The target was a cytoplasmic protein from Hyphomicrobiales.

Target sequence: MNRQELERAQSHSVHNRAELETSRRCGCFHCESVFTASAVLHWTDRSRVQGEWTALCPSCGIDSVIGDAAGFGMSPVFLREMKDRWFGSGRA

Starting nanobody, numbered sequentially along its chain: QLQLQESGPGLVKPSETLSLTCTVSGGSISSEYYIWGWIRQPPGKGLEWIGWIYHDGSTHYNPSLENRVTISVDTSKNQFSLKLSSVTAADTAVYYCARVRRFLFLPSGDGAKYRGQGTLVTVSS

The two are predicted to dock like this:
Amino acid sequence: MNRQELERAQSHSVHNRAELETSRRCGCFHCESVFTASAVLHWTDRSRVQGEWTALCPSCGIDSVIGDAAGFGMSPVFLREMKDRWFGSGRA
Amino acid sequence: QLQLQESGPGLVKPSETLSLTCTVSGGSISSEYYIWGWIRQPPGKGLEWIGWIYHDGSTHYNPSLENRVTISVDTSKNQFSLKLSSVTAADTAVYYCARVRRFLFLPSGDGAKYRGQGTLVTVSS
């Protein structure tokens, strides 16, 4: 993915409750787990309207969750490229 | 430049409370752009997240630890802390305090994750 695509994808990880609820699959680009929106039990940014709440990953607790309604498939390659861009190679 | 420094006892007896402090210099813990928290690495194993504290004051703990963990912040000292109660030998690990960037809108040529050097805590009688 190019820089603009990586930045556009990351913008879907904030205030994204409404989009996640229309997604078939969600992915975390911190821990690379894949799950459905129903697995998201915790949200932040709750001073906003509910559809603008931000998901916390059910596996690692980081607000790095994207749903496929954003136009990105939740493939291992996609999540790894996002992880490398935003968190660096590996989890170091 | 940002620095994160762990401090606390390196040896804790079983059933007692592990207590660590992270001192942050070169940046403020009160920013909405970052979350702060703790991760650990048991000997010979991968990194395990312990918990994070978010800009709205909420804490989110690893479900496997959540009944034993408290993370708190002292903004006047620019510090945050970990308490892990009822420890066993399984809690022996290198403990790191960490910062993770929340928002893309800050310029970045590198990763969004920052951690201290780590401190070994051994649980032993």
């Amino acid at each position: 993915m190019n820089r603009q695509e990586l930045e556009r994808a990351q913008s879907h990880s904030v205030h994204n409750r409404a989009e996640l609820e229309t997604s078939r699959r969600c992915g975390c680009f911190h821990c690379e787990s894949v799950f459905t929106a129903s697995a998201v039990l915790h949200w932040t940014d709750r001073s906003r309207v509910q559809g603008e709440w931000t998901a916390l990953c059910p596996s690692c607790g980081i607000d790095s969750v994207i749903g496929d309604a954003a136009g990105f498939g939740m493939s291992p390659v996609f999540l790894r490229e996002m992880k490398d861009r935003w968190f660096g190679s590996g989890r170091a | 430049q940002l620095q994160l420094q762990e401090s606390g006892p390196g040896l804790v007896k079983p059933s007692e409370t592990l207590s660590l402090t992270c001192t942050v210099s070169g940046g403020s813990i009160s920013s909405e752009y970052y979350i702060w928290g703790w991760i650990r690495q048991p000997p010979g194993k991968g990194l395990e997240w312990i918990g994070w504290i978010y800009h709205d004051g909420s804490t989110h703990y690893n479900p496997s630890l959540e009944n034993r963990v408290t993370i708190s912040v002292d903004t006047s000292k620019n510090q945050f802390s970990l308490k892990l109660s009822s420890v066993t030998a399984a809690d022996t690990a290198v403990y790191y305090c960490a910062r993770v960037r929340r928002f893309l809108f800050l310029p970045s040529g590198d990763g969004a994750k920052y951690r201290g050097q780590g401190t070994l805590v051994t649980v032993s009688s």

Every structure and outcome here was computed, and none was confirmed by experiment.

The first step was Tyr54Asp, in the binder's CDR2 loop. The tyrosine lay against the target's Thr44, Leu56 and Asp63 and hydrogen-bonded to its Gly61 backbone. The verdict was greatly reduced predicted binding. No reliable pose emerged, plausibly because aspartate removed a broad ring and put a negative charge near the target's Asp63.

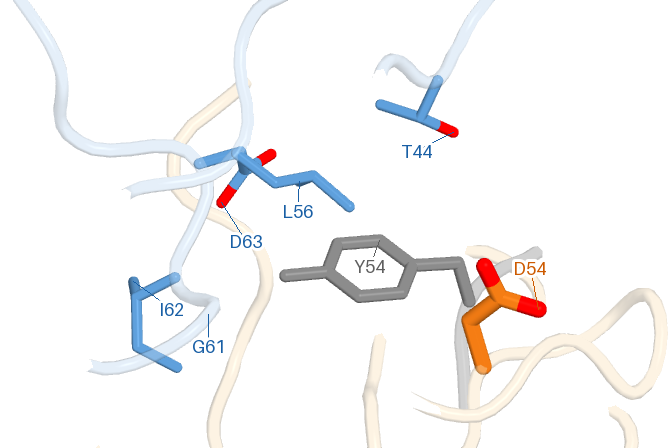
Tyr54Asp, with the old side chain in gray, the new one in orange, and target residues Thr44, Leu56, Gly61, Ile62 and Asp63 in blue. In every panel, a dashed line is a polar contact in that particular model; the text goes by what most predictions agree on, which may be fewer bonds.

His60Lys replaced a CDR2 histidine that rested on the target's His42 and Leu56. The predicted change in binding was a decrease. The variant could not be placed with confidence, but a flexible, charged chain may have suited this patch less than a ring.

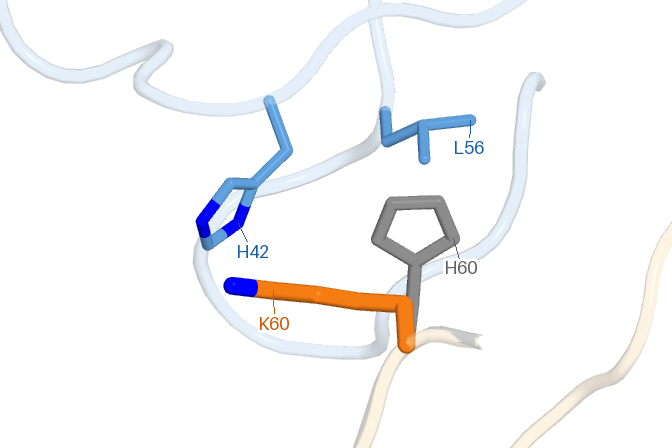
His60Lys, overlaid on the earlier pose beside the target's His42 and Leu56.

Arg102Glu and Gly111Asn came together in CDR3. The arginine formed salt bridges with the target's Asp45 and Asp63, while the glycine grazed its Arg85 and Trp86. Modelled with the target, the variant seemed a weaker binder. Its pose was uncertain. Repulsion between glutamate and the two aspartates was a likely cause, though neither mutation was tested alone.

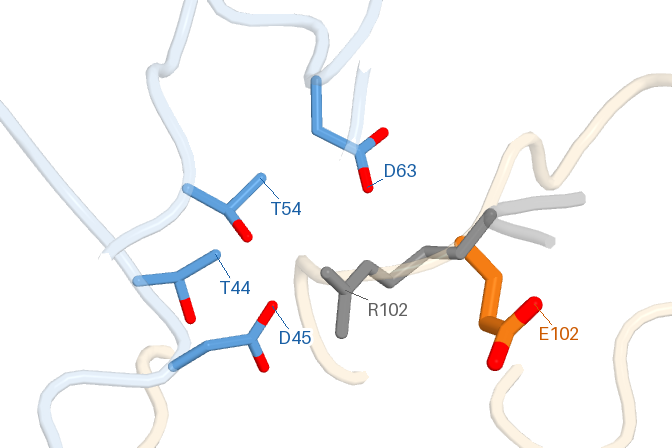
Arg102Glu with the target's Thr44, Asp45, Thr54 and Asp63.

Tyr54Lys and His55Lys changed the tyrosine lying across the target's Thr44, Leu56 and Asp63, and the histidine hydrogen-bonded to its Asp45. Against the best design so far, still the starting one, this variant ranked far lower for predicted binding. It found no convincing pose, suggesting that positive charge near the target's acids could not replace the rings' shape and hydrogen bonds.

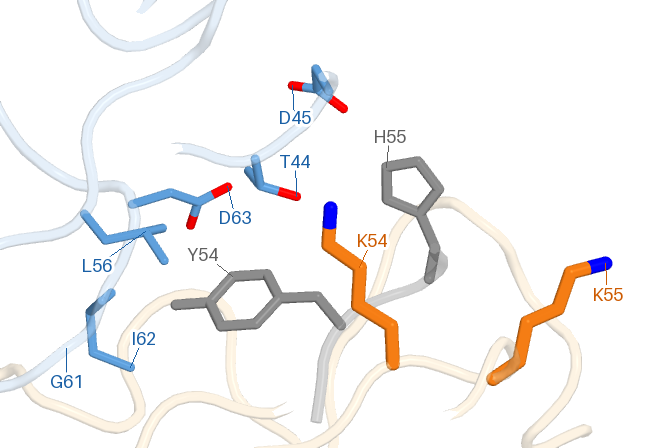
Tyr54Lys and His55Lys, overlaid on the earlier pose near the target's Thr44, Asp45, Leu56 and Asp63.

Trp52Tyr altered a CDR2 tryptophan that hydrogen-bonded to the target's Cys60 backbone and covered its Gly61 and Ile62. The computed verdict was essentially unchanged binding, and tryptophan stayed. Tyrosine still touched the target's Ile62 and hydrogen-bonded to its His30, apparently trading one set of aromatic contacts for a comparable one.

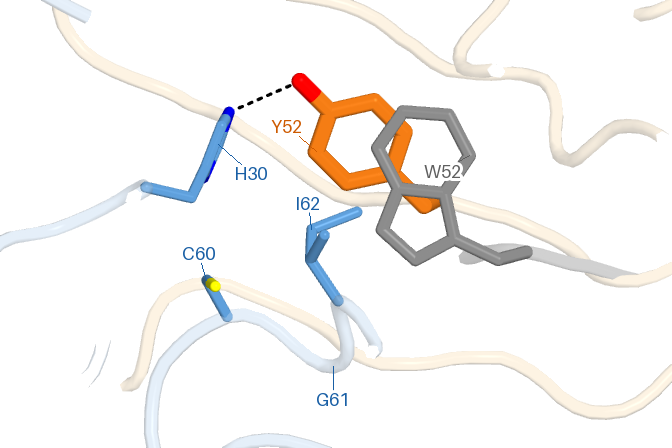
Trp52Tyr with the target's His30, Cys60, Gly61 and Ile62.

Ala112Leu enlarged a CDR3 residue that sat against the target's Phe87 and shared a backbone hydrogen bond with its Trp86. Predicted binding showed no real change, so alanine remained. Leucine only brushed the target's Phe87 and Arg91, but a new hydrogen bond from the binder's His60 to the target's Cys57 backbone may have compensated.

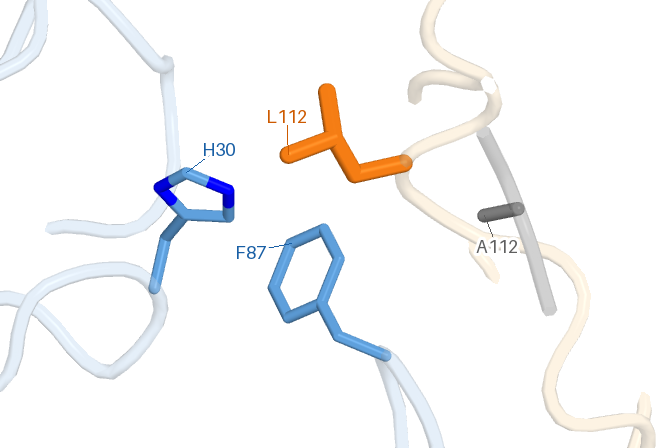
Ala112Leu near the target's His30 and Phe87, with the old binder overlaid on the new pose.

The next step paired Gly111Arg with Ala112Gly, where glycine had skimmed the target's Arg85 and Trp86 and alanine had held its Trp86 and Phe87. In the modelled complex, the variant appeared to bind more strongly, and both mutations were kept. Arg111 had no consistent partner and Gly112 made only glancing contact, so the contacts did not explain the gain.

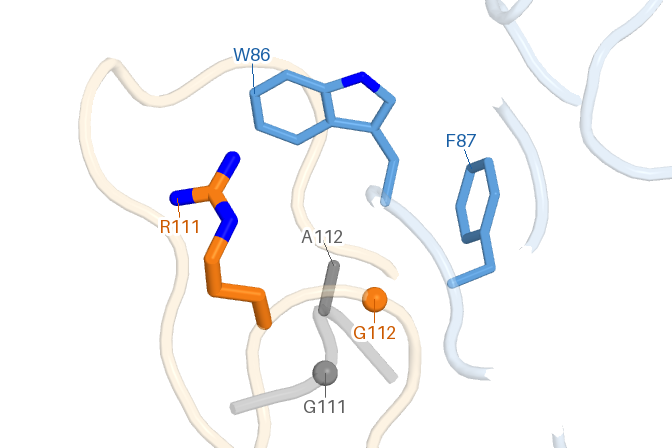
Gly111Arg and Ala112Gly near the target's Trp86 and Phe87, with the old binder overlaid on the new pose.

His60Glu put an acid where histidine now touched the target's His42, Leu56 and Gly61. Compared with the best design so far, it ranked far lower for predicted binding. No dependable pose was found. Since lysine had also lost ground here, this partly hydrophobic patch probably disfavored either charge.

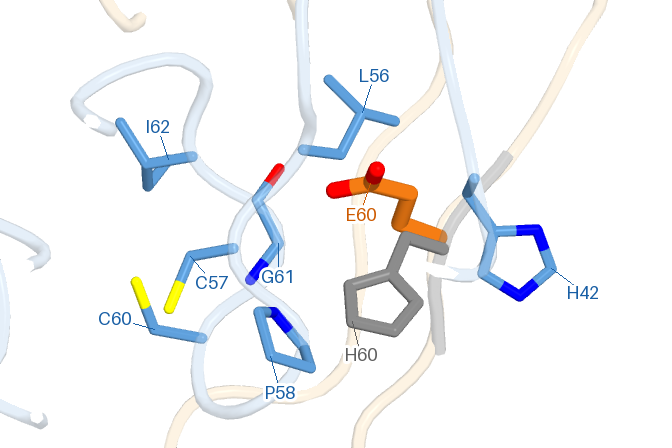
His60Glu, overlaid on the earlier pose among target residues including His42, Leu56 and Gly61.

Asp56Lys reversed the charge of a CDR2 residue that hydrogen-bonded to the target's Thr44 and to the backbone of its Asp45. The verdict was reduced predicted binding. Lysine made no lasting contact, and the binder's Arg102 lost its salt bridge to the target's Asp63. Those losses likely outweighed a new contact between the binder's Lys113 and the target's Phe87.

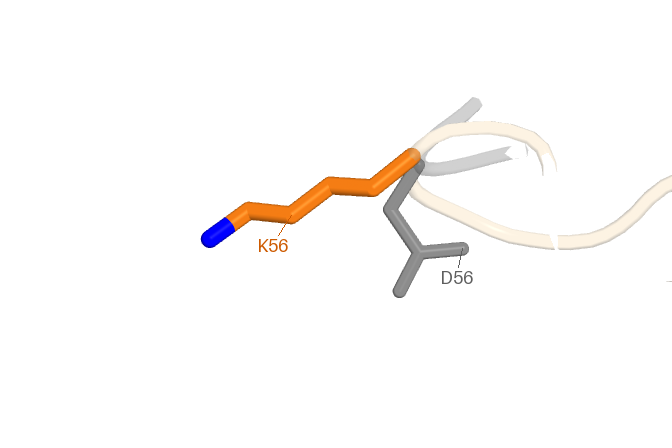
Asp56Lys, with the old binder overlaid on the new pose and no target residue close enough to draw.

Lys113Asp reversed a charge in CDR3, where lysine hydrogen-bonded to the target's His30. The computed change in binding was an increase, and the mutation was carried forward. Aspartate bonded to the same histidine, while the binder's His60 lost contact with the target's His42. An acid may have been the better partner for His30, though the contacts left this unsettled.

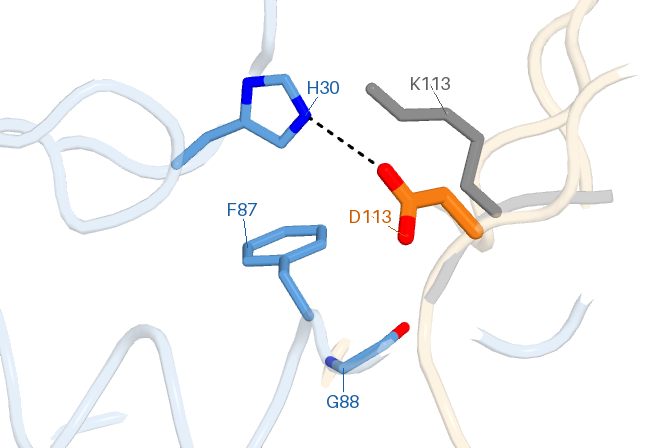
Lys113Asp with the target's His30, Phe87 and Gly88.

His55Tyr and His60Lys replaced one histidine bonded to the target's Asp45 and another leaning on its Leu56. Modelled in complex, the variant looked a much weaker binder. Tyr55 found no stable partner, Lys60 met the target's His42, and the pose shifted. The binder's Tyr54 lost its hold on the target's Thr44 and Asp63, a disruption that new CDR3 contacts apparently could not offset.

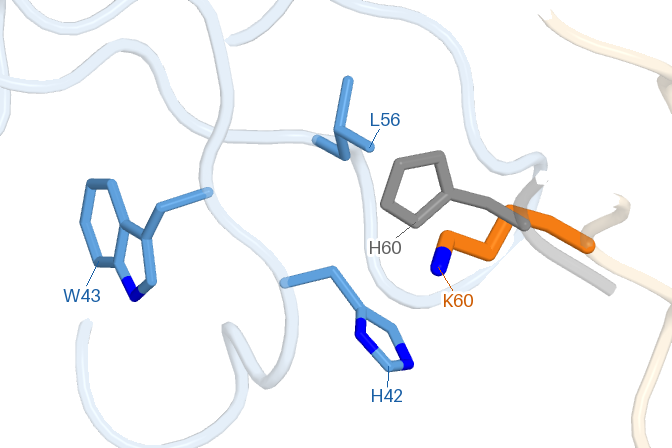
His60Lys with the target's His42, Trp43 and Leu56.

Phe105Leu and Pro107Ala changed two CDR3 residues that had no persistent contact with the target. Benchmarked against the best design so far, the variant ranked higher for predicted binding and took its place. Neither new residue engaged the target steadily either, so the contacts offered no explanation. A change in the loop's shape or flexibility was one possibility.

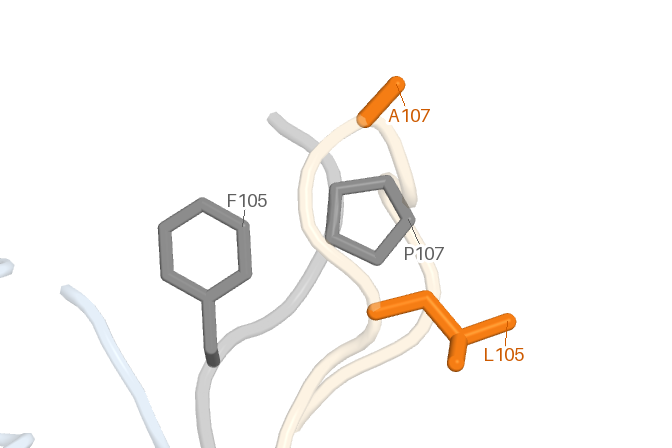
Phe105Leu and Pro107Ala, with the old binder overlaid on the new pose and no target residue near enough to show.

Trp52Ser and Arg102Asn exchanged the ring over the target's Gly61 and Ile62, and the arginine bridging its Asp45 and Asp63, for small polar residues. The verdict was sharply reduced predicted binding. There was no trustworthy pose to inspect. Lost packing and lost charge pairing could both have contributed.

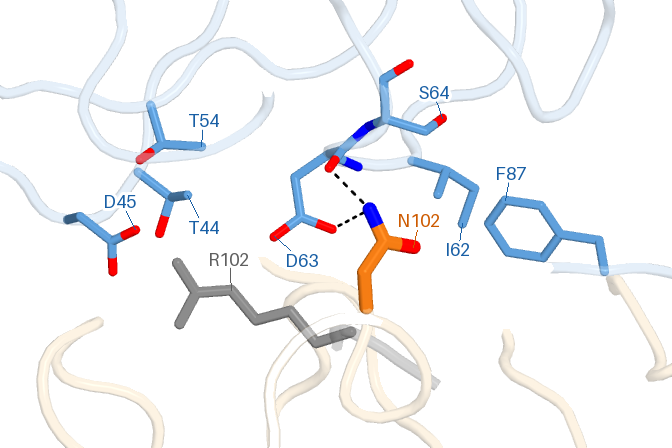
Arg102Asn among target residues including Asp45, Ile62, Asp63 and Phe87.

Gly112Ala and Tyr114Arg followed in CDR3. The glycine shared a backbone hydrogen bond with the target's Trp86, and the tyrosine had no regular partner. Predicted binding increased, and both mutations were retained. Alanine kept that bond and added packing against the target's Phe87, while Arg114 grazed its Arg91. The binder's Gly109 backbone also bonded to the target's Arg85, although Asp113 let go of the target's His30. A snugger loop may have helped, but neither mutation could be credited alone.

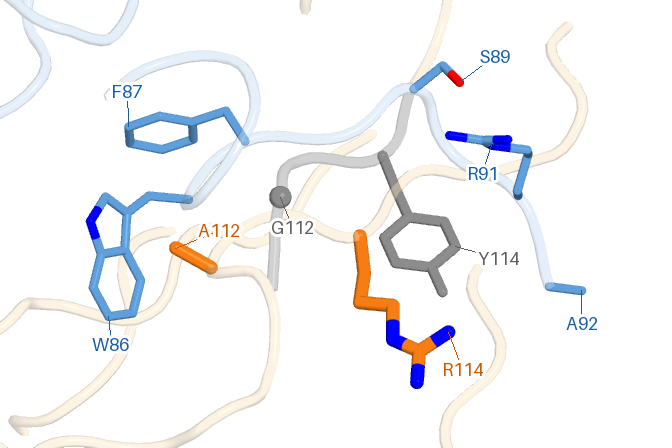
Gly112Ala and Tyr114Arg with target residues including Trp86, Phe87 and Arg91.

Ala112Ser added a hydroxyl to that alanine, which held the target's Trp86 and Phe87. In the modelled complex, the variant seemed to bind more weakly. Serine made only light contacts, the pose moved, and the binder's Phe103 and Asp113 both came away from the target's Phe87. A polar group probably suited this aromatic surface less than a methyl did.

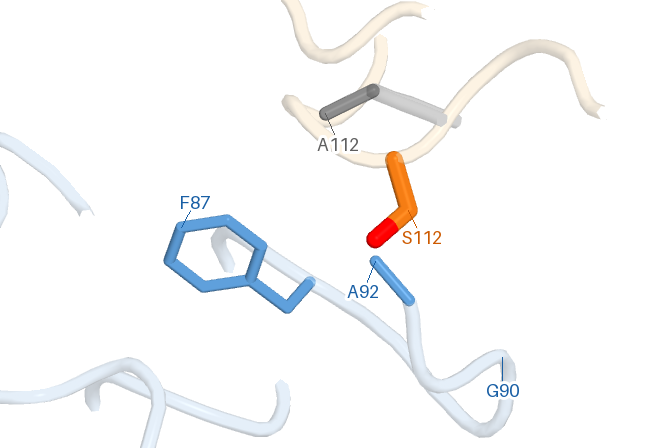
Ala112Ser near the target's Phe87, Gly90 and Ala92, with the old binder overlaid on the new pose.

Trp52Gln and Arg111Asp changed the tryptophan on the target's Cys60, Gly61 and Ile62, and an arginine that by now bonded to its Asp84 backbone. Set against the best design so far, the variant ranked far lower for predicted binding. Glutamine hydrogen-bonded to the target's backbone but lacked the ring's packing, and Asp111 had no steady partner. The shifted pose also brought the binder's Glu32 near the target's Asp45, possibly adding repulsion.

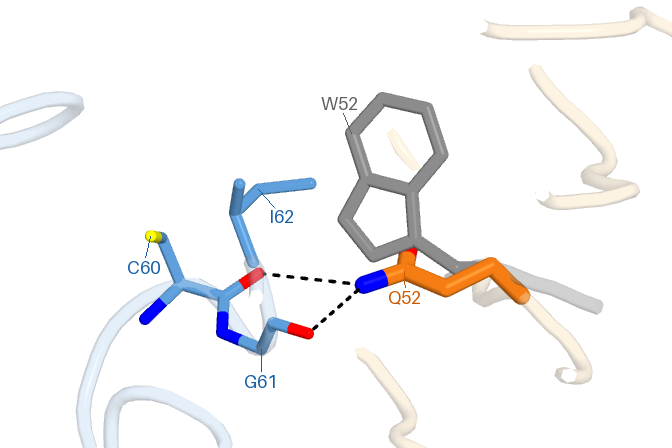
Trp52Gln with the target's Cys60, Gly61 and Ile62.

His60Phe swapped the histidine on the target's His42 and Leu56 for a nonpolar ring. The verdict was improved predicted binding, and the mutation was kept. Phenylalanine lay against the target's His42 and its stretch from Pro58 to Gly61. As the pose shifted, the binder's His55 and Asp56 gained hydrogen bonds to the target's Asp45 and Thr44, while its framework residue Trp49 gave up some contacts. An uncharged aromatic ring likely fitted this surface better than lysine or glutamate, and covered it more fully than histidine.

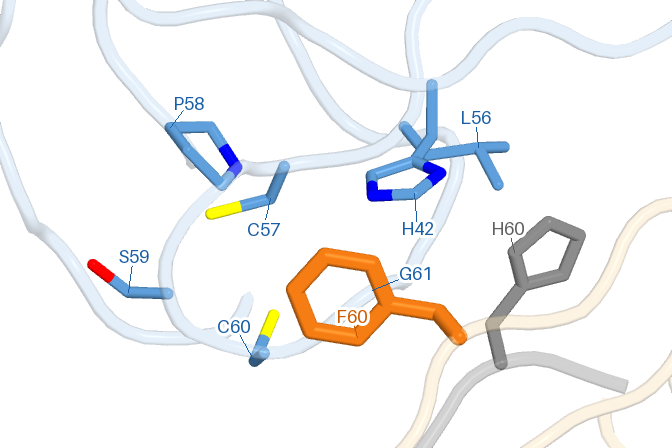
His60Phe with the target's His42 and Leu56 through Gly61.

That variant was the best overall and ranked far above the start for predicted binding, with a confidently modelled interface. It carried His60Phe, Phe105Leu, Pro107Ala, Gly111Arg, Lys113Asp and Tyr114Arg, with position 112 back at alanine.

Final sequence: QLQLQESGPGLVKPSETLSLTCTVSGGSISSEYYIWGWIRQPPGKGLEWIGWIYHDGSTFYNPSLENRVTISVDTSKNQFSLKLSSVTAADTAVYYCARVRRFLLLASGDRADRRGQGTLVTVSS

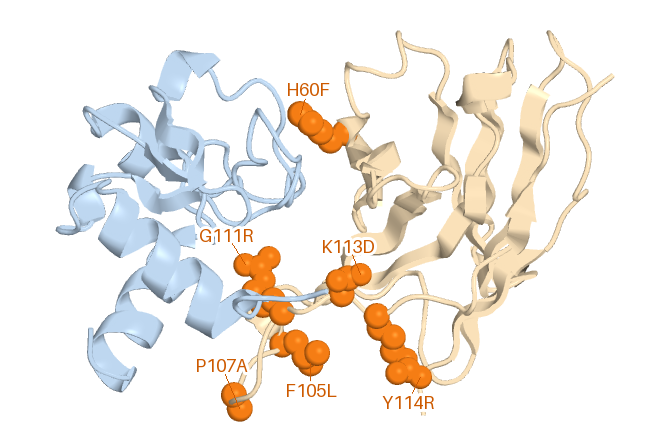
The final complex, with the target in pale blue, the binder in pale orange, and side chains that differ from the start as orange spheres.

For this target, the predictions favored aromatic rings at binder positions 52, 54 and 60, spread over the target loop from Leu56 to Asp63. Tryptophan or tyrosine served at 52, tyrosine at 54 and phenylalanine at 60. Beside them, the predictions favored the binder's His55 and Asp56 for hydrogen bonds to the target's Asp45 and Thr44, and its Arg102 for pairing with the target's Asp45 and Asp63.

CDR3 also covered the target's Trp86 and Phe87, with the binder's Arg111 ultimately reaching both, as well as the target's Asp63. The preferred loop had alanine over serine at 112 and aspartate over lysine at 113. The changes to avoid were charged residues at 54 or 60 and lysine at 56, along with, on the evidence of paired mutations only, losing the ring at 52 or the positive charge at 102.